Shaping a helical minibinder against a STAS domain

The starting design is an 86-residue minibinder that lays two helices against its target, a STAS domain-containing protein.

Target sequence: MVQYLNQQLVVSGKIDFENAEQQYQAGLAIIKKQQSFPLVVDLTELEHGSTLALAVLVQWLRETPKNTGLHFKNVPEKMLKIIQACHLQDDLQMI

Starting binder sequence: SKIDELREIIRDLREMLREIREAARNGEHERFRRLLTFATIVLILAERAYESALDEMDDEEREEFEEELREASSELEYFIREYRRQ

Backbone model:
Amino acid sequence: MVQYLNQQLVVSGKIDFENAEQQYQAGLAIIKKQQSFPLVVDLTELEHGSTLALAVLVQWLRETPKNTGLHFKNVPEKMLKIIQACHLQDDLQMI
Amino acid sequence: SKIDELREIIRDLREMLREIREAARNGEHERFRRLLTFATIVLILAERAYESALDEMDDEEREEFEEELREASSELEYFIREYRRQ
């Protein structure tokens, strides 16, 4: 589930092949409504930080000014390992 | 290990390519287009993870992963061409 709560993009549950397009579009709608950046993306409730989930995050990031408009909070440990393996640490602002 | 992370990314990419094939077969044009974009990103991630894991690989492992990435890249290029024909 993707929601706008407390001025943050909040991601909860899992992102899978059945819902990835719907979840992506929901987050994109929130991003396109933003008057200023950065927007905090809260991943605290994201279940199973998969490669698919990471691809969704990257695609959201690419829709922001200069590909820098998102700051990612509480990145799951599994996803952090994937980020490190792909050398994405400098491309993703993690807080 | 770096090789374990690489294997997981490649497995996920293969699954994505299967889902793209199913979307094409079912005429699910928006789903096909979106999954294709995600798979392009995941291929880049797989290539980066491959480079990162090179120091853990023997020659046989390197050849195997290069073939897997080549196959995934070729199938992705096929789907990109199919998308452009529509």
């Amino acid at each position: 589930m993707v929601q706008y709560l407390n001025q943050q993009l909040v991601v909860s549950g899992k992102i899978d092949f059945e819902n990835a397009e719907q979840q992506y579009q929901a987050g994109l709608a929130i991003i396109k409504k933003q008057q200023s950046f950065p927007l905090v993306v809260d991943l605290t409730e994201l279940e199973h930080g998969s490669t698919l989930a990471l691809a969704v995050l990257v695609q959201w990031l690419r829709e922001t000014p200069k590909n820098t408009g998102l700051h990612f909070k509480n990145v799951p440990e599994k996803m952090l390992k994937i980020i490190q393996a792909c050398h994405l640490q400098d491309d993703l602002q993690m807080i | 290990s770096k090789i374990d992370e690489l294997r997981e990314i490649i497995r996920d990419l293969r699954e994505m390519l299967r889902e793209i094939r199913e979307a094409a077969r079912n005429g699910e044009h928006e789903r096909f287009r979106r999954l294709l974009t995600f798979a392009t990103i995941v291929l880049i991630l797989a290539e980066r993870a491959y480079e990162s894991a090179l120091d853990e690989m023997d020659d046989e492992e390197r050849e195997e992963f290069e073939e897997e990435l080549r196959e995934a890249s070729s199938e992705l290029e096929y789907f990109i061409r199919e998308y452009r024909r529509q």

The structures and binding effects described here may be plausible, but all are computed and none is measured.

On the binder's first helix, Asp12 hydrogen-bonds to the target's Thr51, while Glu15, Met16 and Glu19 gather around the target's Phe17. The second helix sets Phe38, Ile41, Val42 and Leu45 against a largely nonpolar target helix running from Thr51 to Gln59. Beyond them, the binder's Arg48 and Ser52 meet the target near His87. Each design below is made from, and compared with, the best so far, called the working design. The residues replaced are always the binder's.

1. What happens with tryptophan in place of Glu8, arginine in place of Met16 and phenylalanine in place of Arg48? On the target, Glu8 forms a salt bridge with Lys78 and Met16 touches Phe17; Arg48 pairs with Asp91 and hydrogen-bonds to the backbone of Cys86 and His87. The design ranks far lower. The binder adopts a different pose, with Phe48 against the target's Thr51, Ile82 and Cys86, and Arg16 near the like-charged Arg62. Losing both salt bridges may help unseat it.

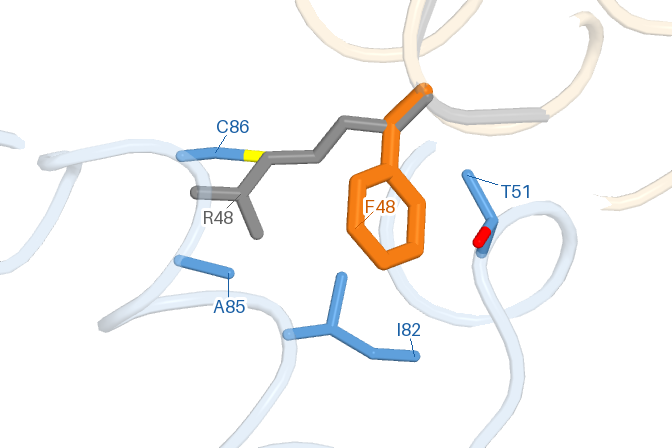
Phenylalanine in place of Arg48 near the target's Thr51, Ile82 and Cys86, with the old binder laid onto the new pose; in close-ups, old side chains are gray, new ones orange and target residues blue. Here and below, any dashes link polar atoms that lie close in one sampled model; the text goes by what most predictions agree on, which may be fewer bonds.

2. How does the binder fare with tyrosine in place of Phe38, glutamine in place of Arg48 and valine in place of Ser52? Phe38 lies among the target's Ala20, Tyr24, Leu52, Ala55, Val56 and Gln59, Arg48 bridges to Asp91, and Ser52 touches His87. The combination is predicted to be very harmful. Tyr38 gains a hydrogen bond to the target's Ala20 backbone but leaves Tyr24 and Gln59. Gln48 still bonds to the target's Cys86 but, being neutral, forms no salt bridge. Either loss could contribute.

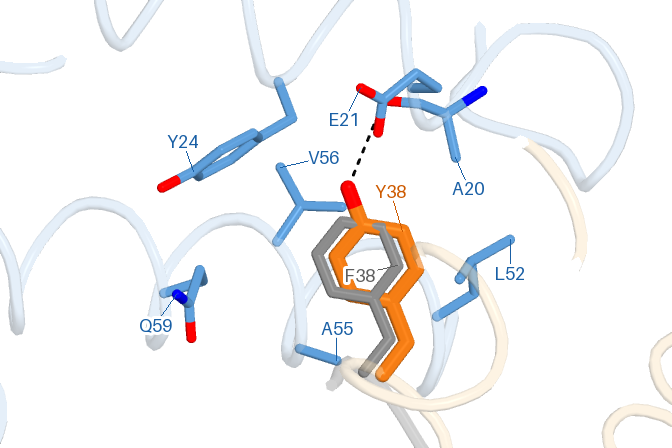
Tyrosine in place of Phe38, with the target's Ala20, Tyr24, Leu52 and Val56.

3. What comes of alanine in place of Glu5, glutamate in place of Phe38 and phenylalanine in place of Leu45? On the target, Glu5 touches Ala85, Phe38 covers the patch around Val56, and Leu45 meets Leu54, Cys86 and Leu88. This set is computed to be unfavorable. Phe45 widens its contacts, but Glu38 retains only the target's Leu52. A charge poorly suited to that nonpolar patch is a plausible cause, though it is not isolated here.

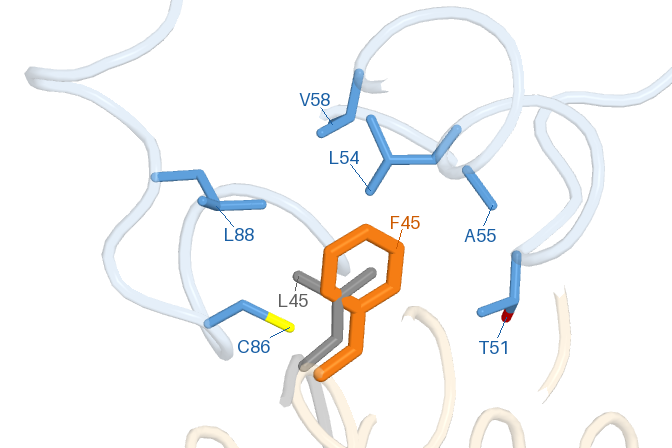
Phenylalanine in place of Leu45, with the target's Leu54, Val58, Cys86 and Leu88.

4. What does glutamate in place of Val42 do alone? The valine rests against the target's Thr51. The replacement is predicted to be harmless, with no clear gain. Glu42 keeps that contact and hydrogen-bonds to the target's Leu52 backbone, while the binder's Phe38 loses touch with Ala55 and Gln59. Gains and losses may cancel, and Val42 stays.

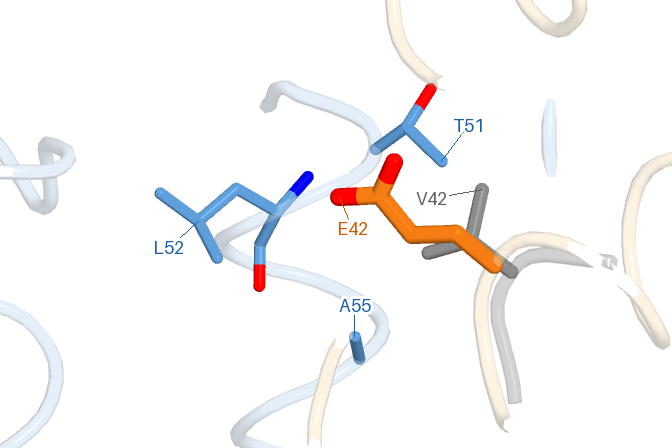
Glutamate in place of Val42, with the target's Thr51, Leu52 and Ala55.

5. Where does a design rank with leucine in place of Met16, alanine in place of Thr37 and methionine in place of Phe38? On the target, Met16 touches Phe17, Thr37 grazes Gln59, and Phe38 stretches from Ala20 to Gln59. It ranks lower. Leu16 adds the target's Leu52, but Met38 reaches only Leu52 and Ala55. The flexible methionine may fit this patch less well, although its share of the drop is uncertain.

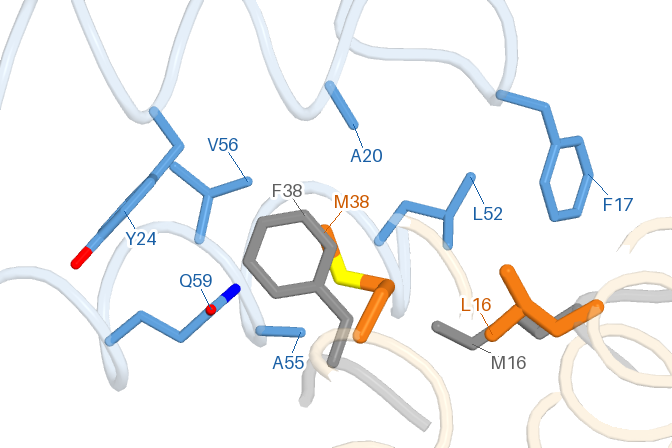
Methionine in place of Phe38 and leucine in place of Met16, with the target's Phe17, Leu52 and Ala55.

6. What follows from alanine in place of Val42, tyrosine in place of Leu45 and lysine in place of Arg48? The old side chains meet the target at Thr51, around Leu54 and Leu88, and at Cys86, His87 and Asp91, respectively. The result is computed to be strongly unfavorable. Ala42 only brushes the target's Thr51, and Tyr45 keeps leucine's partners. Lys48 is still positive, yet loses the salt bridge and backbone bonds, suggesting that arginine's reach and branched tip matter beyond its charge.

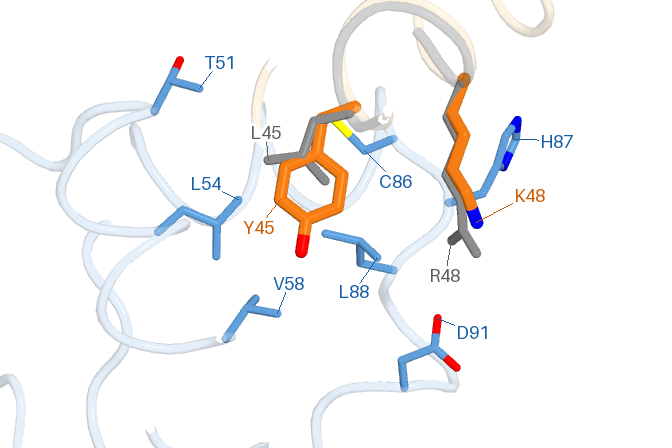
Tyrosine in place of Leu45 and lysine in place of Arg48, with the target's Leu54, Cys86, His87 and Asp91.

7. What is the effect of asparagine in place of both Met16 and Val42, with tyrosine in place of Ile41? On the target, Met16 touches Phe17, Val42 touches Thr51, and Ile41 lies against Ala55, Val58 and Gln59. The design falls far lower in the ranking. Tyr41 trades the target's Gln59 for Arg62, and Asn42 makes only faint contact. The bulky ring may disturb the helix's seating, since the binder's Phe38, Leu45 and Arg48 also shed contacts.

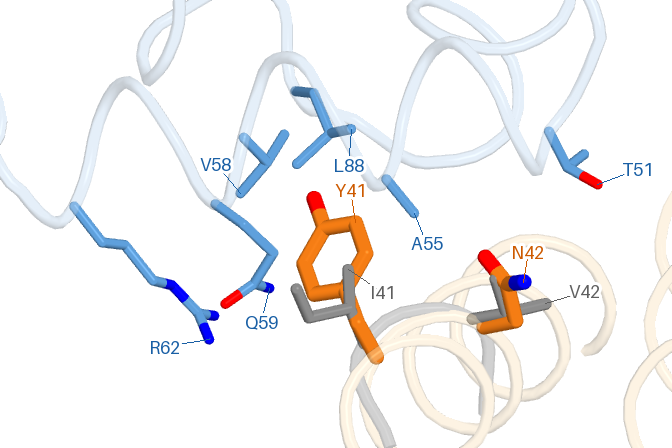
Tyrosine in place of Ile41 and asparagine in place of Val42, with the target's Thr51, Ala55, Val58 and Arg62.

8. How does isoleucine in place of Phe38 compare? The ring spans the target's Ala20 and Tyr24 on one helix and Leu52, Ala55, Val56 and Gln59 on another. This single replacement is predicted to be harmful. Ile38 touches only the target's Ala20. Being nonpolar is apparently not enough; a side chain that branches close to the backbone may be the wrong shape to reach Ala55 and Val56.

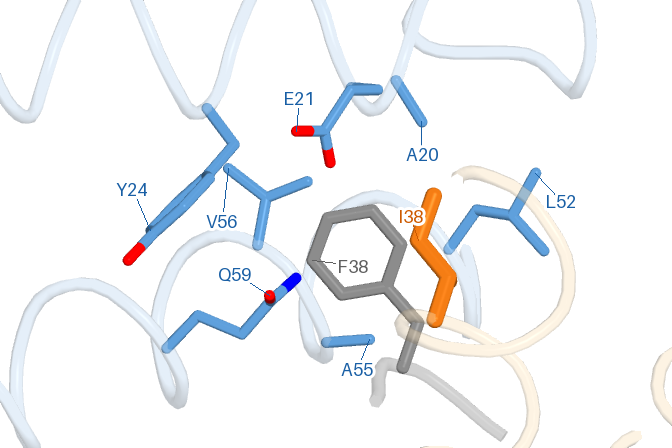
Isoleucine in place of Phe38, with the target's Ala20, Tyr24, Ala55 and Val56.

9. What does threonine in place of Arg34 bring? The arginine lies against the target's Glu21 and Tyr24, without a salt bridge. The design ranks higher and becomes the working design. Thr34 keeps only the contact with the target's Glu21, so the contacts do not explain the gain. Perhaps a short side chain is easier to accommodate here than a long, flexible one.

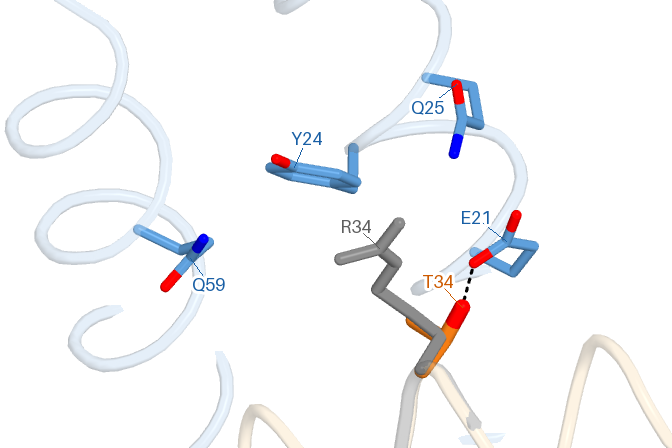
Threonine in place of Arg34, with the target's Glu21 and Tyr24.

10. What results from lysine in place of Arg31, leucine in place of Phe38 and asparagine in place of Ser52? On the target, Arg31 skims Phe17, Phe38 covers the Ala55 and Val56 patch, and Ser52 now hydrogen-bonds to His87. Together they are predicted to be helpful, and all three join Thr34 in the working design. Leu38 holds the target's Ala55 and Val56, which isoleucine misses. Asn52 bonds to the target's Ala85 backbone, Thr34 gains Tyr24, and Lys31 stays peripheral. The new bond and a compact fit may both help, but no single replacement can claim the gain.

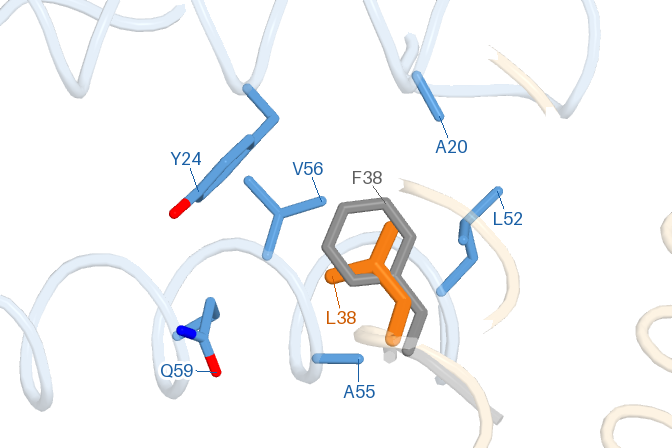
Leucine in place of Phe38, with the target's Tyr24, Leu52, Ala55 and Val56.

11. What happens with arginine in place of Leu38? The leucine sits against the target's Ala55 and Val56. The replacement is computed to be highly unfavorable. Yet Arg38 forms a salt bridge with the target's Glu21 and hydrogen bonds to Gln59 and the Ala20 backbone. These probably cannot repay the cost of stripping water from a charged group beside the target's Leu52 and Val56.

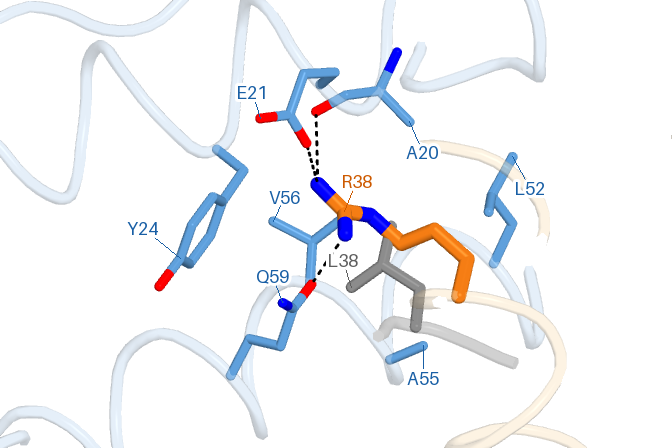
Arginine in place of Leu38, with the target's Ala20, Glu21, Val56 and Gln59.

12. How do valine in place of Ile3, histidine in place of Glu19 and glycine in place of Glu30 play out? Ile3 has no lasting contact with the target, Glu19 touches its Phe17, and Glu30 sits by its like-charged Glu21. The ranking is essentially unchanged, so none is kept. His19 still touches the target's Phe17, and Gly30 removes the charge beside Glu21. That repulsion may be minor, or its relief offset by glycine's tendency to loosen helices.

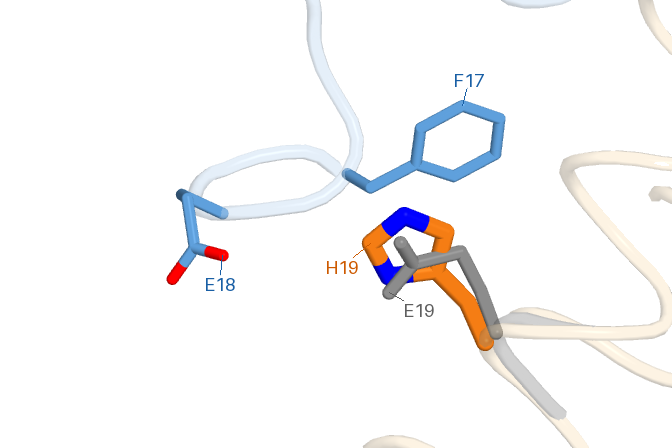
Histidine in place of Glu19, with the target's Phe17 and Glu18.

13. What about aspartate in place of Arg25, valine in place of Ile41 and phenylalanine in place of Leu45? Arg25 makes no steady contact; Ile41 meets the target's Ala55 and Val58, and Leu45 its Leu54, Cys86 and Leu88. The set is computed to be neutral and is not carried forward. Val41 keeps both partners, and Phe45 adds the target's Ala55 and Val58, while the binder's Arg48 loses its bond to Cys86. Both positions seem to allow some variation in nonpolar size.

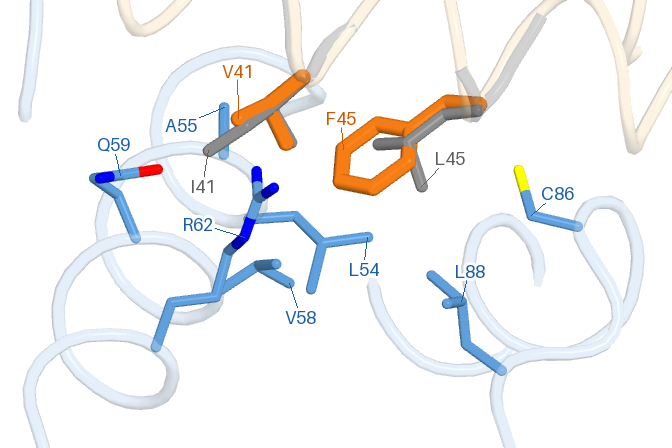
Phenylalanine in place of Leu45 and valine in place of Ile41, with the target's Leu54, Ala55, Val58 and Leu88.

14. What comes of alanine in place of Met16, histidine in place of Glu19 and phenylalanine in place of Leu45? The first two old residues touch the target's Phe17, and Leu45 nestles by its Leu54, Cys86 and Leu88. These are predicted to be harmless but no improvement, and the working design stands. Ala16 and His19 keep the target's Phe17, while Phe45 adds Thr51, Ala55 and Val58. Leucine may already supply most of the useful packing.

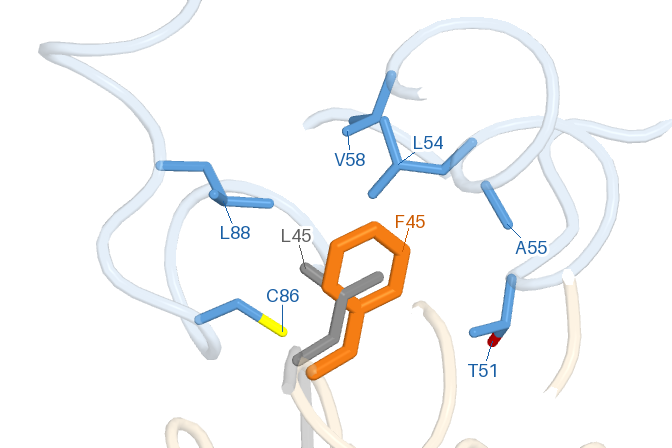
Phenylalanine in place of Leu45, with the target's Thr51, Leu54, Ala55 and Val58.

15. How does the binder respond to histidine in place of both Ile9 and Thr34, with leucine in place of Ala49? On the target, Ile9 touches Ile82, Thr34 meets Glu21 and Tyr24, and Ala49 lies lightly against Ala85 and Cys86. The design ranks much lower. No reliable binding arrangement emerges, so new contacts cannot be assigned. Crowding or a polar ring beside the target's Ile82 could be responsible, but both are conjecture.

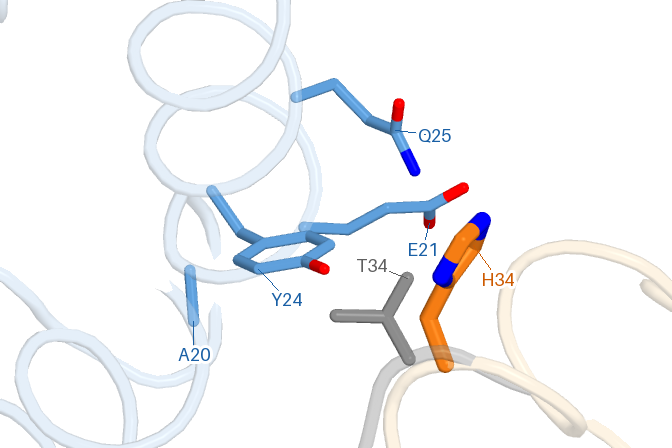
Histidine in place of Thr34, with the target's Ala20, Glu21 and Tyr24.

16. What follows from histidine in place of both Glu30 and Val42, with leucine in place of Arg48? On the target, Glu30 adjoins Glu21, Val42 touches Thr51, and Arg48 bonds to Cys86, His87 and Asp91. The combination is predicted to be harmful. His30 makes little contact, and His42 stays on the target's Thr51. Leu48 rests against the target's Cys86 and Leu88 but cannot make arginine's polar bonds, a likely part of the cost.

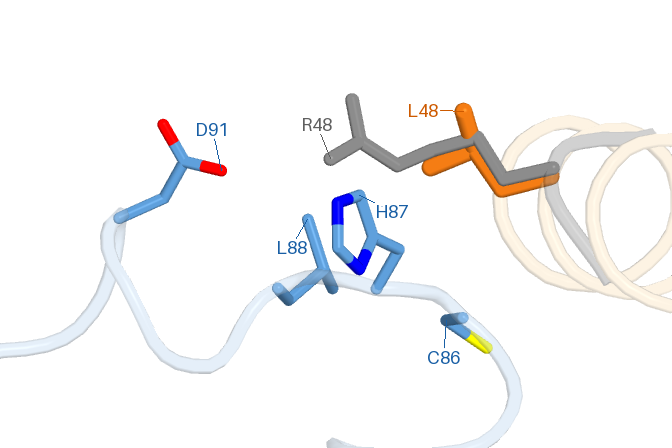
Leucine in place of Arg48, with the target's Cys86, His87, Leu88 and Asp91.

The best overall is design 10, which carries Lys31, Thr34, Leu38 and Asn52. It ranks higher than the start, and its interface is predicted with confidence.

Final binder sequence: SKIDELREIIRDLREMLREIREAARNGEHEKFRTLLTLATIVLILAERAYENALDEMDDEEREEFEEELREASSELEYFIREYRRQ

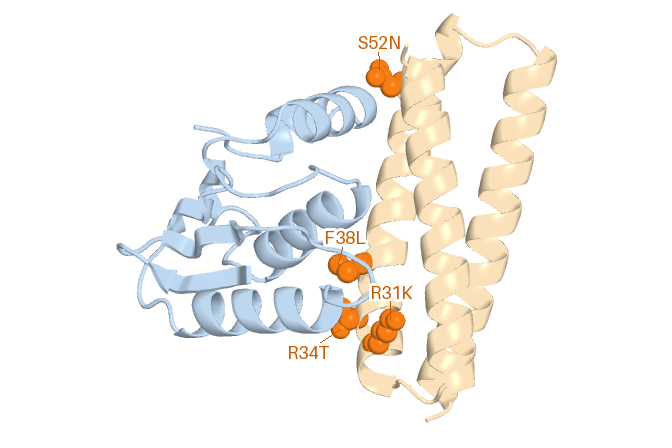
The whole final complex, with the target pale blue, the binder pale orange and side chains that differ from the start as orange spheres.

The predictions favor a nonpolar stripe along the binder's second helix. Position 38 does best with leucine or phenylalanine against the target's Ala55 and Val56. Position 41 suits isoleucine or valine beside the target's Val58, and position 45 takes leucine or phenylalanine by its Leu54, Cys86 and Leu88.

Around that stripe, they favor threonine over arginine at binder position 34 and, tentatively, asparagine at 52. Arginine at 48 links the target's backbone and Asp91; every design lacking it ranks lower, though always with other replacements present. The best design also keeps Glu8, Ile9 and Asp12 against the target's Lys78, Ile82 and Thr51, respectively. Binder positions 16, 19 and 42 appear more forgiving.

The predictions argue against a charge or isoleucine at position 38 and, less certainly, tyrosine at 41 or added bulk at 9 and 49. On this target, extra contacts alone do not promise stronger predicted binding; each side chain has to suit the surface it covers.